Mutating a minibinder against a PIN family toxin

The target is the PIN family toxin component of a toxin-antitoxin system from Bifidobacteriaceae.

Target sequence: MNKLVVDTNVFLDVILARQPMCEASASVLDLSSHPEYDILMPAHSAPTIAYIVEANANRAKARQALSLCLGIAHVAALDEATILRGLSYDFKDTEDSFVAAIAERERADFIITNNIKNFALSPIAAVTPIEYLSRLASKK

Starting binder sequence: QKVRYAELGESGAESVLRSAKIMAKFKREVLGEDDDEIMGYFDELLEKYVDDPEERERLREEMKKFLEEQQ

The two are predicted to dock like this:
Amino acid sequence: MNKLVVDTNVFLDVILARQPMCEASASVLDLSSHPEYDILMPAHSAPTIAYIVEANANRAKARQALSLCLGIAHVAALDEATILRGLSYDFKDTEDSFVAAIAERERADFIITNNIKNFALSPIAAVTPIEYLSRLASKK
Amino acid sequence: QKVRYAELGESGAESVLRSAKIMAKFKREVLGEDDDEIMGYFDELLEKYVDDPEERERLREEMKKFLEEQQ
């Protein structure tokens, strides 16, 4: 089982069709269609997606975006223990420390993000969507 | 994007179609694009990543079928 924790902006690139990354991000999300892959969305991504899509479109579109994401990814909870674990990391971005703590708890193989510098101190390696897809290609 | 899915035994053309199906769902349901706009987007991807005209036409028909099935 390959576990990937996918951060909020990777979902948003797909939801809002944001170039240049939306196709690579969509390719990573499509891995959920293969039984050996488990795509995880941090629970705190959901309210962020809702807020951003409501602001850019409307409530109905935000609900549809989340419904589509839940058809692709399982939600990974953010509980008190995980928050405390994230706060123990020396990250510059506190929200990203919670993503890393979720990834550690879930024993994820990678965190998928376009902000890999923010995860330099993460116990779980972070790669971009393009880098992850390149790793798959090279494993022949 | 052509280097995708080697571990899964999939071609670059199949990868383009699969990612485009994901994008098509969001384009239709969140961005409000109609099927013509979505097919225009897919035509751009085919021109960029798929050289064989016969393969482009086959993939184009598969996307049309996919969009019809999502109604």

All structures and binding outcomes here are computer predictions, with each outcome reflecting a model's assessment of the interface rather than a measurement.

The first mutant carries Y5F and E7N in the binder's N-terminal loop, and the pair is predicted to stabilize the complex. Binder Tyr5 only grazes target Leu133 and Leu136, whereas Phe5, lacking the hydroxyl, rests against target Glu23. Binder Glu7 has no steady partner, but Asn7 lies against target Lys140 and hydrogen bonds to it. Nearby, binder Val3 meets target Leu133, and binder Arg4 gains hydrogen bonds to target Ser27 and the backbone of Pro20. The loop seems to settle differently, though neither mutation can be credited alone. Both are kept, and this mutant becomes the current lead.

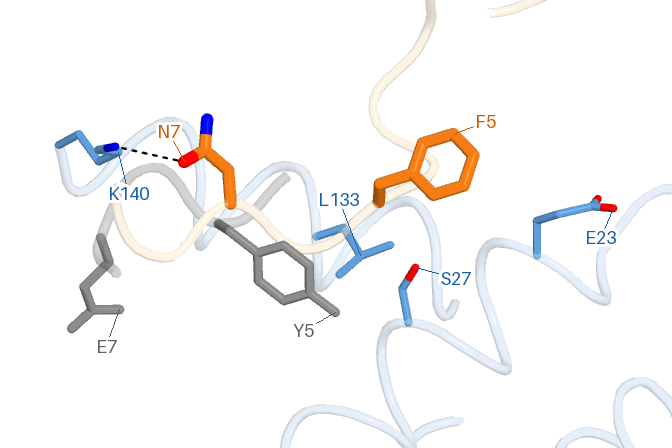
Y5F and E7N, with the old binder laid onto the new pose, showing old side chains in gray, new ones in orange and target Glu23, Ser27, Leu133 and Lys140 in blue. Throughout, dashed lines are the polar contacts of just the one model drawn; the text counts only contacts that most of the models share.

R18W, in the binder's first helix, is predicted to destabilize the complex relative to the current lead. Binder Arg18 lies along target Asp30, forms a salt bridge with it and hydrogen bonds to target His34. Tryptophan keeps only a faint contact with the aspartate. A rigid, neutral ring cannot pair with a carboxylate as arginine does, which probably explains the loss. Arg18 stays.

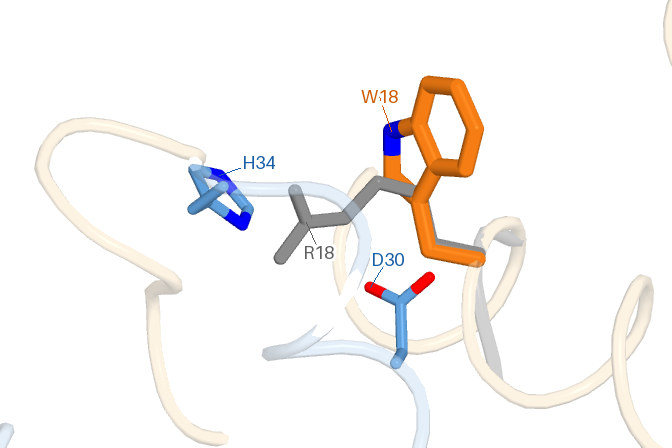
R18W beside target Asp30 and His34.

In the second helix, L45Y also makes the predicted complex less stable. Leucine and tyrosine both sit against target Glu23, and binder Lys48 even gains a salt bridge to that residue. The binder's loop loses the Val3 contact and the Arg4 hydrogen bonds, but this mixture of gains and losses offers no clear explanation. The current lead keeps Leu45.

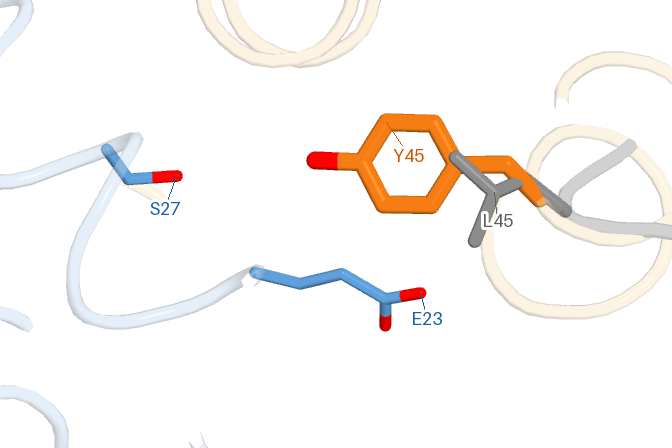
L45Y with target Glu23 and Ser27.

Combining V3Y in the loop with M23I in the first helix leaves predicted stability about the same. Binder Val3 touches target Leu133 and Ser134, while the larger Tyr3 spreads over target Glu23, Ala24, Ile130 and Leu133 and hydrogen bonds to the Glu23 backbone. Binder Met23 reaches target Val14, Ala17, Cys22 and Ala26; the shorter isoleucine gives up the first two and adds target Glu23. A gain at one site may offset a loss at the other, or both may matter little. Neither is carried forward.

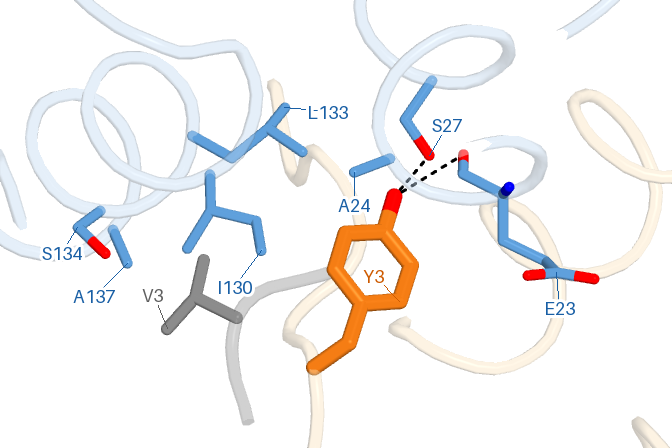
V3Y among target Glu23, Ala24, Ile130, Leu133 and Ser134.

M23K is predicted to destabilize the complex greatly. The lysine still meets target Cys22 and Ala26 and forms a salt bridge with target Glu23, but it loses methionine's contacts with target Val14 and Ala17. Binder Ile22 also parts from target Ala26. The likely lesson is that a new charge pair does not repay the loss of nonpolar cover over this patch. Methionine is retained.

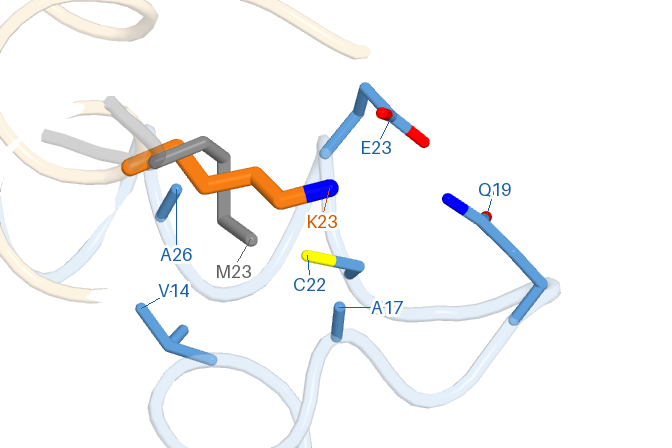
M23K near target Val14, Ala17, Cys22, Glu23 and Ala26.

A mutant with A6L in the loop and K27S in the first helix shows a large fall in predicted stability. Binder Ala6 only brushes target Ser27, Leu31 and Leu133, whereas Leu6 settles against target Leu31, Leu133 and Leu136. Binder Lys27 has a marginal contact with target Ala17, and the serine has no steady one. The binder's Val3 contact and Arg4 hydrogen bonds disappear too. The leucine might displace the loop, or serine might weaken the helix, but the contacts do not identify the cause. Both mutations are dropped.

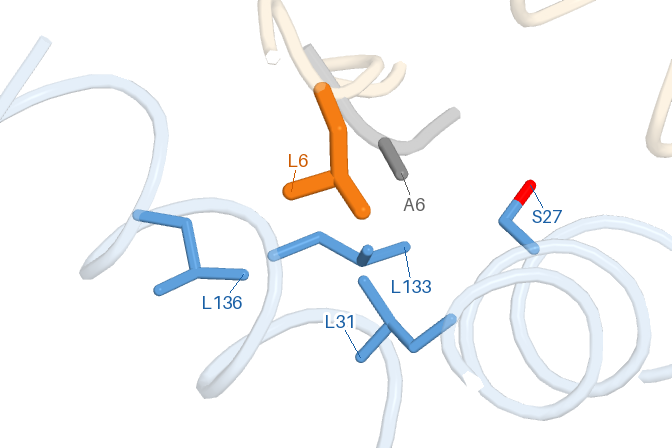
A6L with target Ser27, Leu31, Leu133 and Leu136.

K27G and E29Y, both in the first helix, together make little difference to the modelled stability. Glycine removes the light touch of binder Lys27 on target Ala17. Binder Glu29 hydrogen bonds to target Gln64 and, through its backbone, to target Lys61, and it leans on target Gln64 and Leu68. Tyr29 merely rests against the glutamine. The result suggests that neither original side chain is essential, although compensation between the mutations cannot be excluded. The current lead is unchanged.

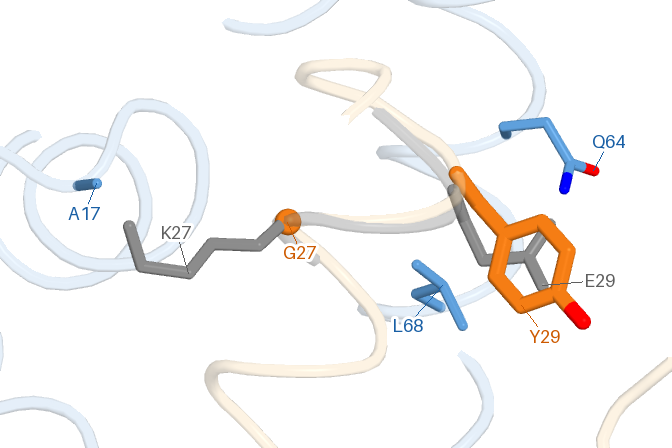
K27G and E29Y alongside target Ala17, Gln64 and Leu68.

F26E, in the first helix, is predicted to destabilize the complex severely. Binder Phe26 nestles among target Val14, Ile15, Leu68, Cys69 and Ile72, a hydrophobic pocket formed between helices. With glutamate there, the binder cannot be placed reliably, so no new contacts can be described. Burying a carboxylate means stripping away its water, and these nonpolar residues offer little in return. That cost, with the loss of the ring, is the probable cause, and Phe26 remains.

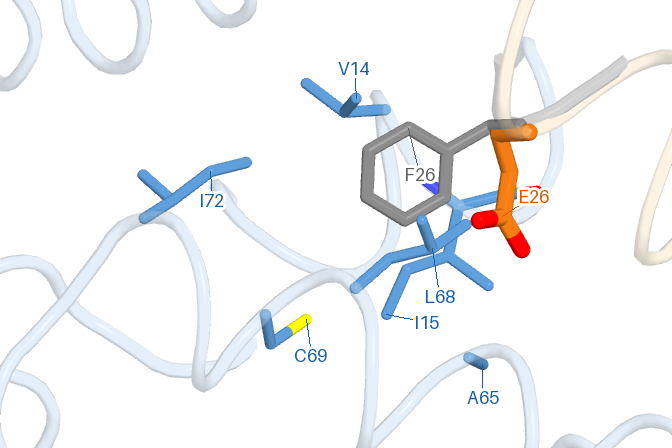
F26E laid onto the earlier design's pose, with target Val14, Ile15, Ala65, Leu68, Cys69 and Ile72.

The loop mutation R4K is essentially neutral in the prediction. Binder Arg4 hydrogen bonds to the backbone of target Pro20 and uses its own backbone to bond to target Ser27. Lys4 only skims target Leu133, Ser134 and Ala137, but binder Ala6 takes over the bond to target Ser27 and contacts target Leu31. The loop apparently has more than one comparable arrangement, so losing the Arg4 bonds is by itself a weak explanation for any outcome. The mutation is not kept.

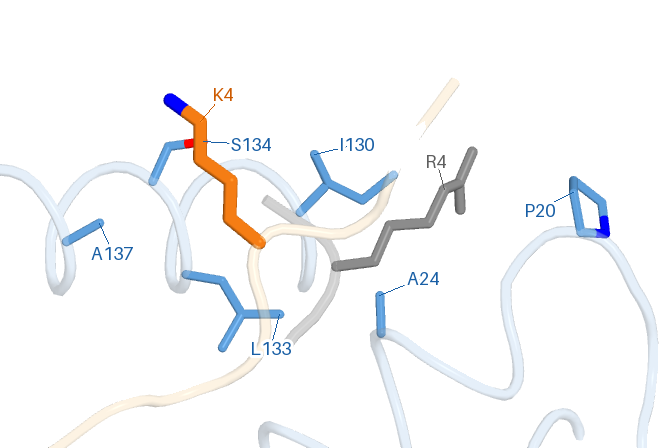
R4K with target Pro20, Leu133, Ser134 and Ala137.

With V30L, near the end of the first helix, predicted stability drops sharply. Binder Val30 fits against target Ala65, while the leucine mutant yields no trustworthy arrangement of the two proteins. Leucine is also hydrophobic, but it extends farther and branches at a different carbon. The site plausibly has too little room for it, showing how a chemically conservative mutation can be a large change in shape. Val30 is kept.

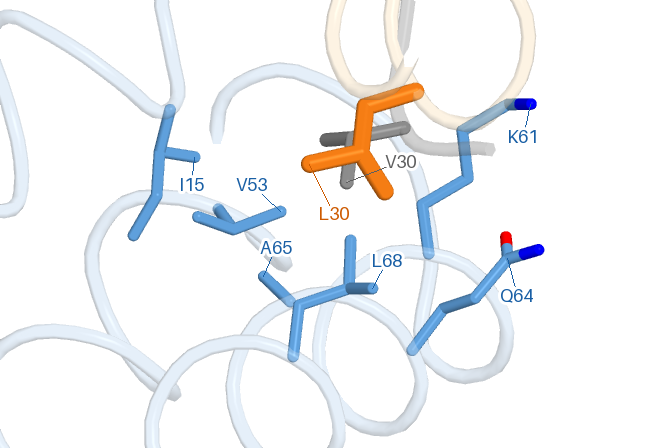
V30L amid target Ile15, Val53, Lys61, Gln64, Ala65 and Leu68.

I22V, in the first helix, is predicted neither to stabilize nor to destabilize the complex appreciably. Binder Ile22 contacts target Ala26 and Asp30, and valine reaches both as well. The extra carbon of isoleucine therefore seems to contribute little. The current lead continues with Ile22.

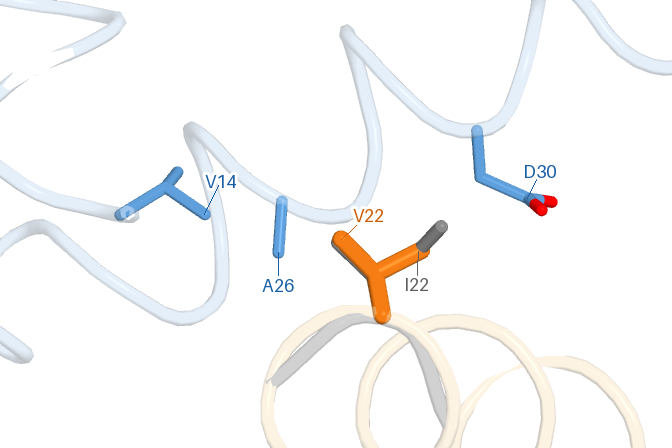
I22V next to target Val14, Ala26 and Asp30.

The neighboring first-helix mutations R18T and S19K are together predicted to destabilize the complex strongly. Binder Thr18 still touches target Asp30, but lacks arginine's salt bridge and its hydrogen bond to target His34. Binder Ser19 hydrogen bonds to target Ser27 and the backbone of target Glu23, whereas Lys19 simply lies against the glutamate. Moving the positive charge along by one residue does not recreate the bridge. Both sites lose polar interactions, so either may be responsible, and neither mutation is adopted.

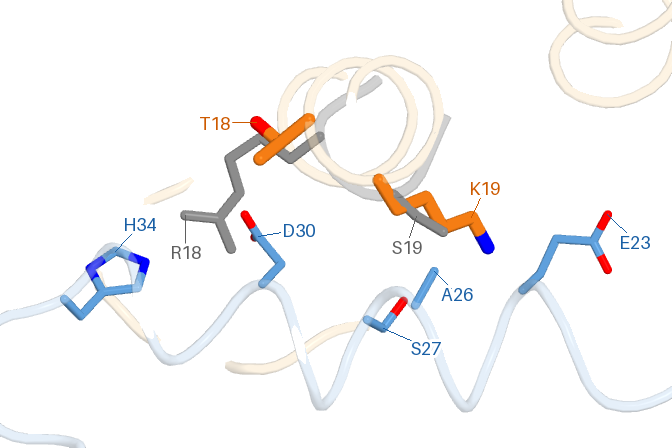
R18T and S19K facing target Glu23, Ala26, Ser27, Asp30 and His34.

R18Y lowers the predicted stability of the complex. Like tryptophan, tyrosine makes only glancing contact with target Asp30 and replaces neither the salt bridge nor the bond to target His34. Two aromatic residues giving the same result strengthen the inference that this position benefits from arginine's charge and reach. Arg18 again stays.

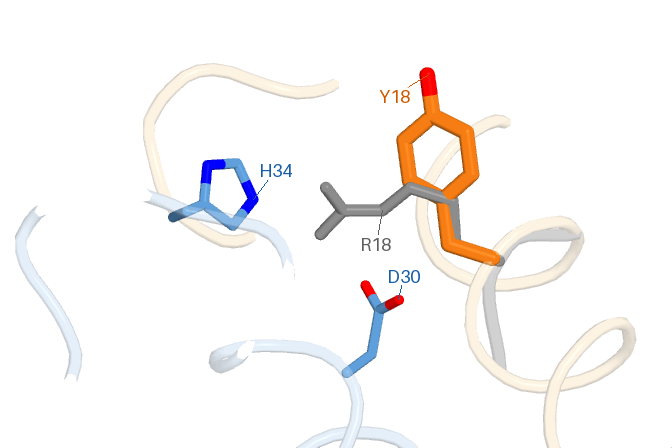
R18Y beside target Asp30 and His34.

At the end of the first helix, L31I leaves the modelled complex about as stable as before. Binder Leu31 rests on target Leu16, and isoleucine keeps that contact while adding target Ala17. Either hydrophobic shape appears acceptable, in contrast to the sensitivity of binder position 30 next door. The leucine is retained.

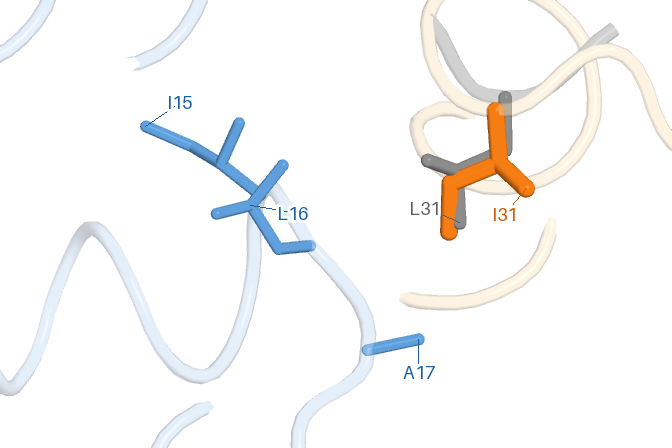
L31I with target Ile15, Leu16 and Ala17.

S19T, in the first helix, is predicted to stabilize the complex. The hydrogen bonds from binder Ser19 to target Glu23 and Ser27 give way to close packing of Thr19 against target Glu23, Ala26 and Ser27. Threonine's added methyl group may fill a small gap between the helices. The binder's loop also rearranges: Val3 moves from target Leu133 to Ala24, Arg4 loses its hydrogen bonds, and Ala6 bonds through its backbone to target Ser27 and meets target Leu31. A similar shift accompanies the neutral R4K, so local packing is the likelier source of the gain. This mutant becomes the current lead, carrying Y5F, E7N and S19T.

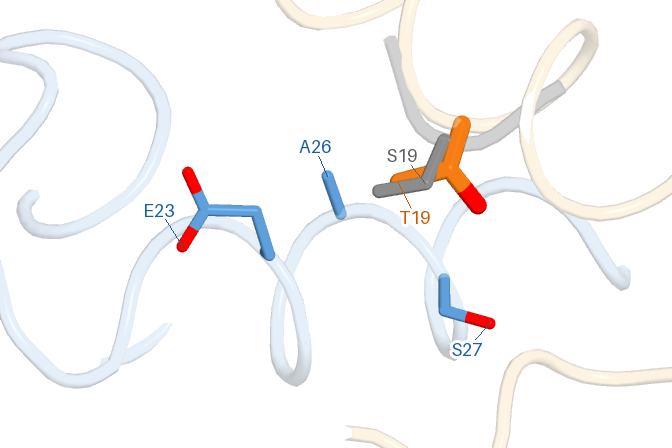
S19T facing target Glu23, Ala26 and Ser27.

Against this new lead, F26W with L45K is predicted to be strongly destabilizing. Binder Trp26 keeps phenylalanine's contacts with target Val14, Ile15, Leu68 and Ile72 but loses target Cys69. In the second helix, Lys45 trades leucine's packing against target Glu23 for a salt bridge to it and a hydrogen bond to target Gln19. The larger ring may fit the pocket poorly, or the new polar bonds may not make up for the leucine. The two effects cannot be separated, and both mutations are discarded.

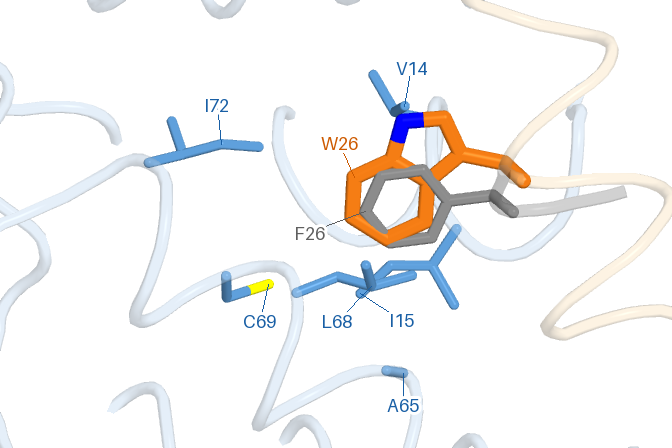
F26W among target Val14, Ile15, Ala65, Leu68, Cys69 and Ile72.

Predicted stability hardly moves with R28F in the first helix. Binder Arg28 only just reaches target Lys61, and phenylalanine finds no lasting partner, although binder Glu29 regains a hydrogen bond to target Gln64. A hydrophobic ring presumably adds little where it has no target surface to cover. The current lead keeps Arg28.

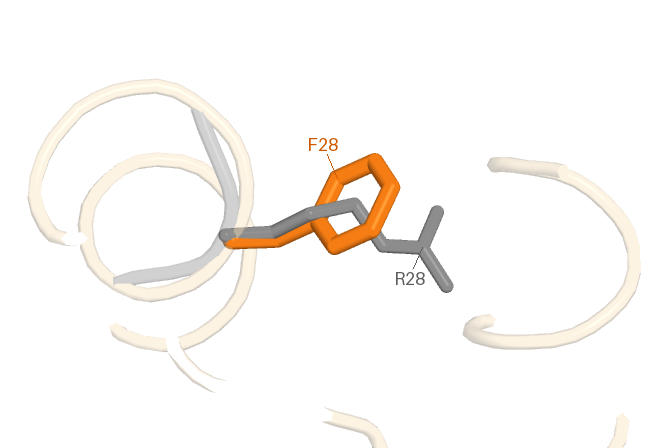
R28F, with no target residue close enough to be drawn.

T19Y is predicted to destabilize the complex by a wide margin. Tyrosine maintains threonine's contacts with target Glu23 and Ala26 but loses target Ser27. Elsewhere, binder Ile22, Phe5 and Leu8 separate from target Ala26, Glu23 and Leu136, respectively, and a new hydrogen bond from binder Tyr49 to target Glu23 does not rescue the mutant. A space that suits threonine better than serine is probably too small for an aromatic ring. Thr19 stays.

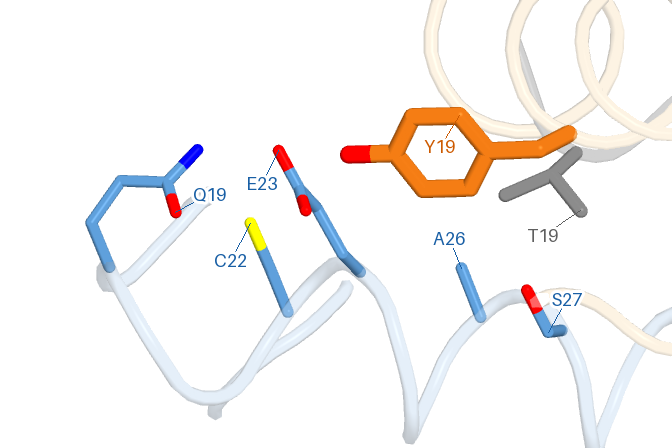
T19Y near target Gln19, Cys22, Glu23, Ala26 and Ser27.

Pairing F26T with E29W brings a large predicted loss of stability. Of the pocket residues around binder Phe26, threonine reaches only target Ile15, touching it and hydrogen bonding to its backbone. Binder Glu29 has a backbone hydrogen bond to target Lys61 and lies against target Leu68, whereas Trp29 merely grazes target Lys61 and Gln64. An underfilled pocket would agree with the other mutants at position 26, but the tryptophan may contribute too. Neither mutation is kept.

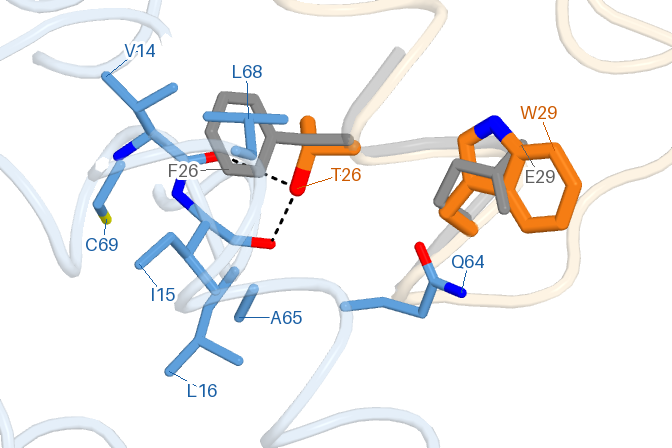
F26T and E29W with target Val14, Ile15, Gln64, Leu68 and Cys69.

The best design overall carries Y5F, E7N and S19T. It is predicted to form a much more stable complex than the starting binder, and its interface is modelled with confidence.

Final binder sequence: QKVRFANLGESGAESVLRTAKIMAKFKREVLGEDDDEIMGYFDELLEKYVDDPEERERLREEMKKFLEEQQ

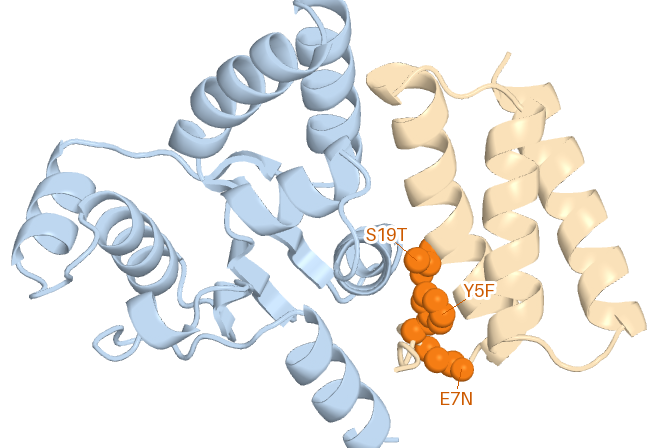
The whole final complex, with the target in pale blue, the binder in pale orange and the side chains that differ from the start as orange spheres.

For this target, the predictions favor a binder whose first helix presents closely fitted hydrophobic side chains. Binder Phe26 fills the pocket of target Val14, Ile15, Leu68, Cys69 and Ile72, binder Met23 covers the adjoining nonpolar patch, and a compact Val30 meets target Ala65. Earlier in that helix, they favor Arg18 to pair with target Asp30 and a small, branched Thr19 against target Glu23, Ala26 and Ser27. Binder positions 22 and 31 tolerate the similar aliphatic residues tried. Outside this helix, Phe5 and Asn7 are favored as a pair, while binder Tyr41 and Leu45 lie against target Glu23, with leucine preferred to tyrosine at position 45.

The predictions argue against lysine at binder position 23, glutamate at 26, aromatic rings at 18 or 19, and the longer leucine at 30. Tryptophan and threonine at 26 also fare badly, as does A6L with K27S, though these appear only in double mutants. An added salt bridge to target Glu23 is no assurance of better predicted binding, and the safer course is to preserve the hydrophobic fit and the charge pair with target Asp30.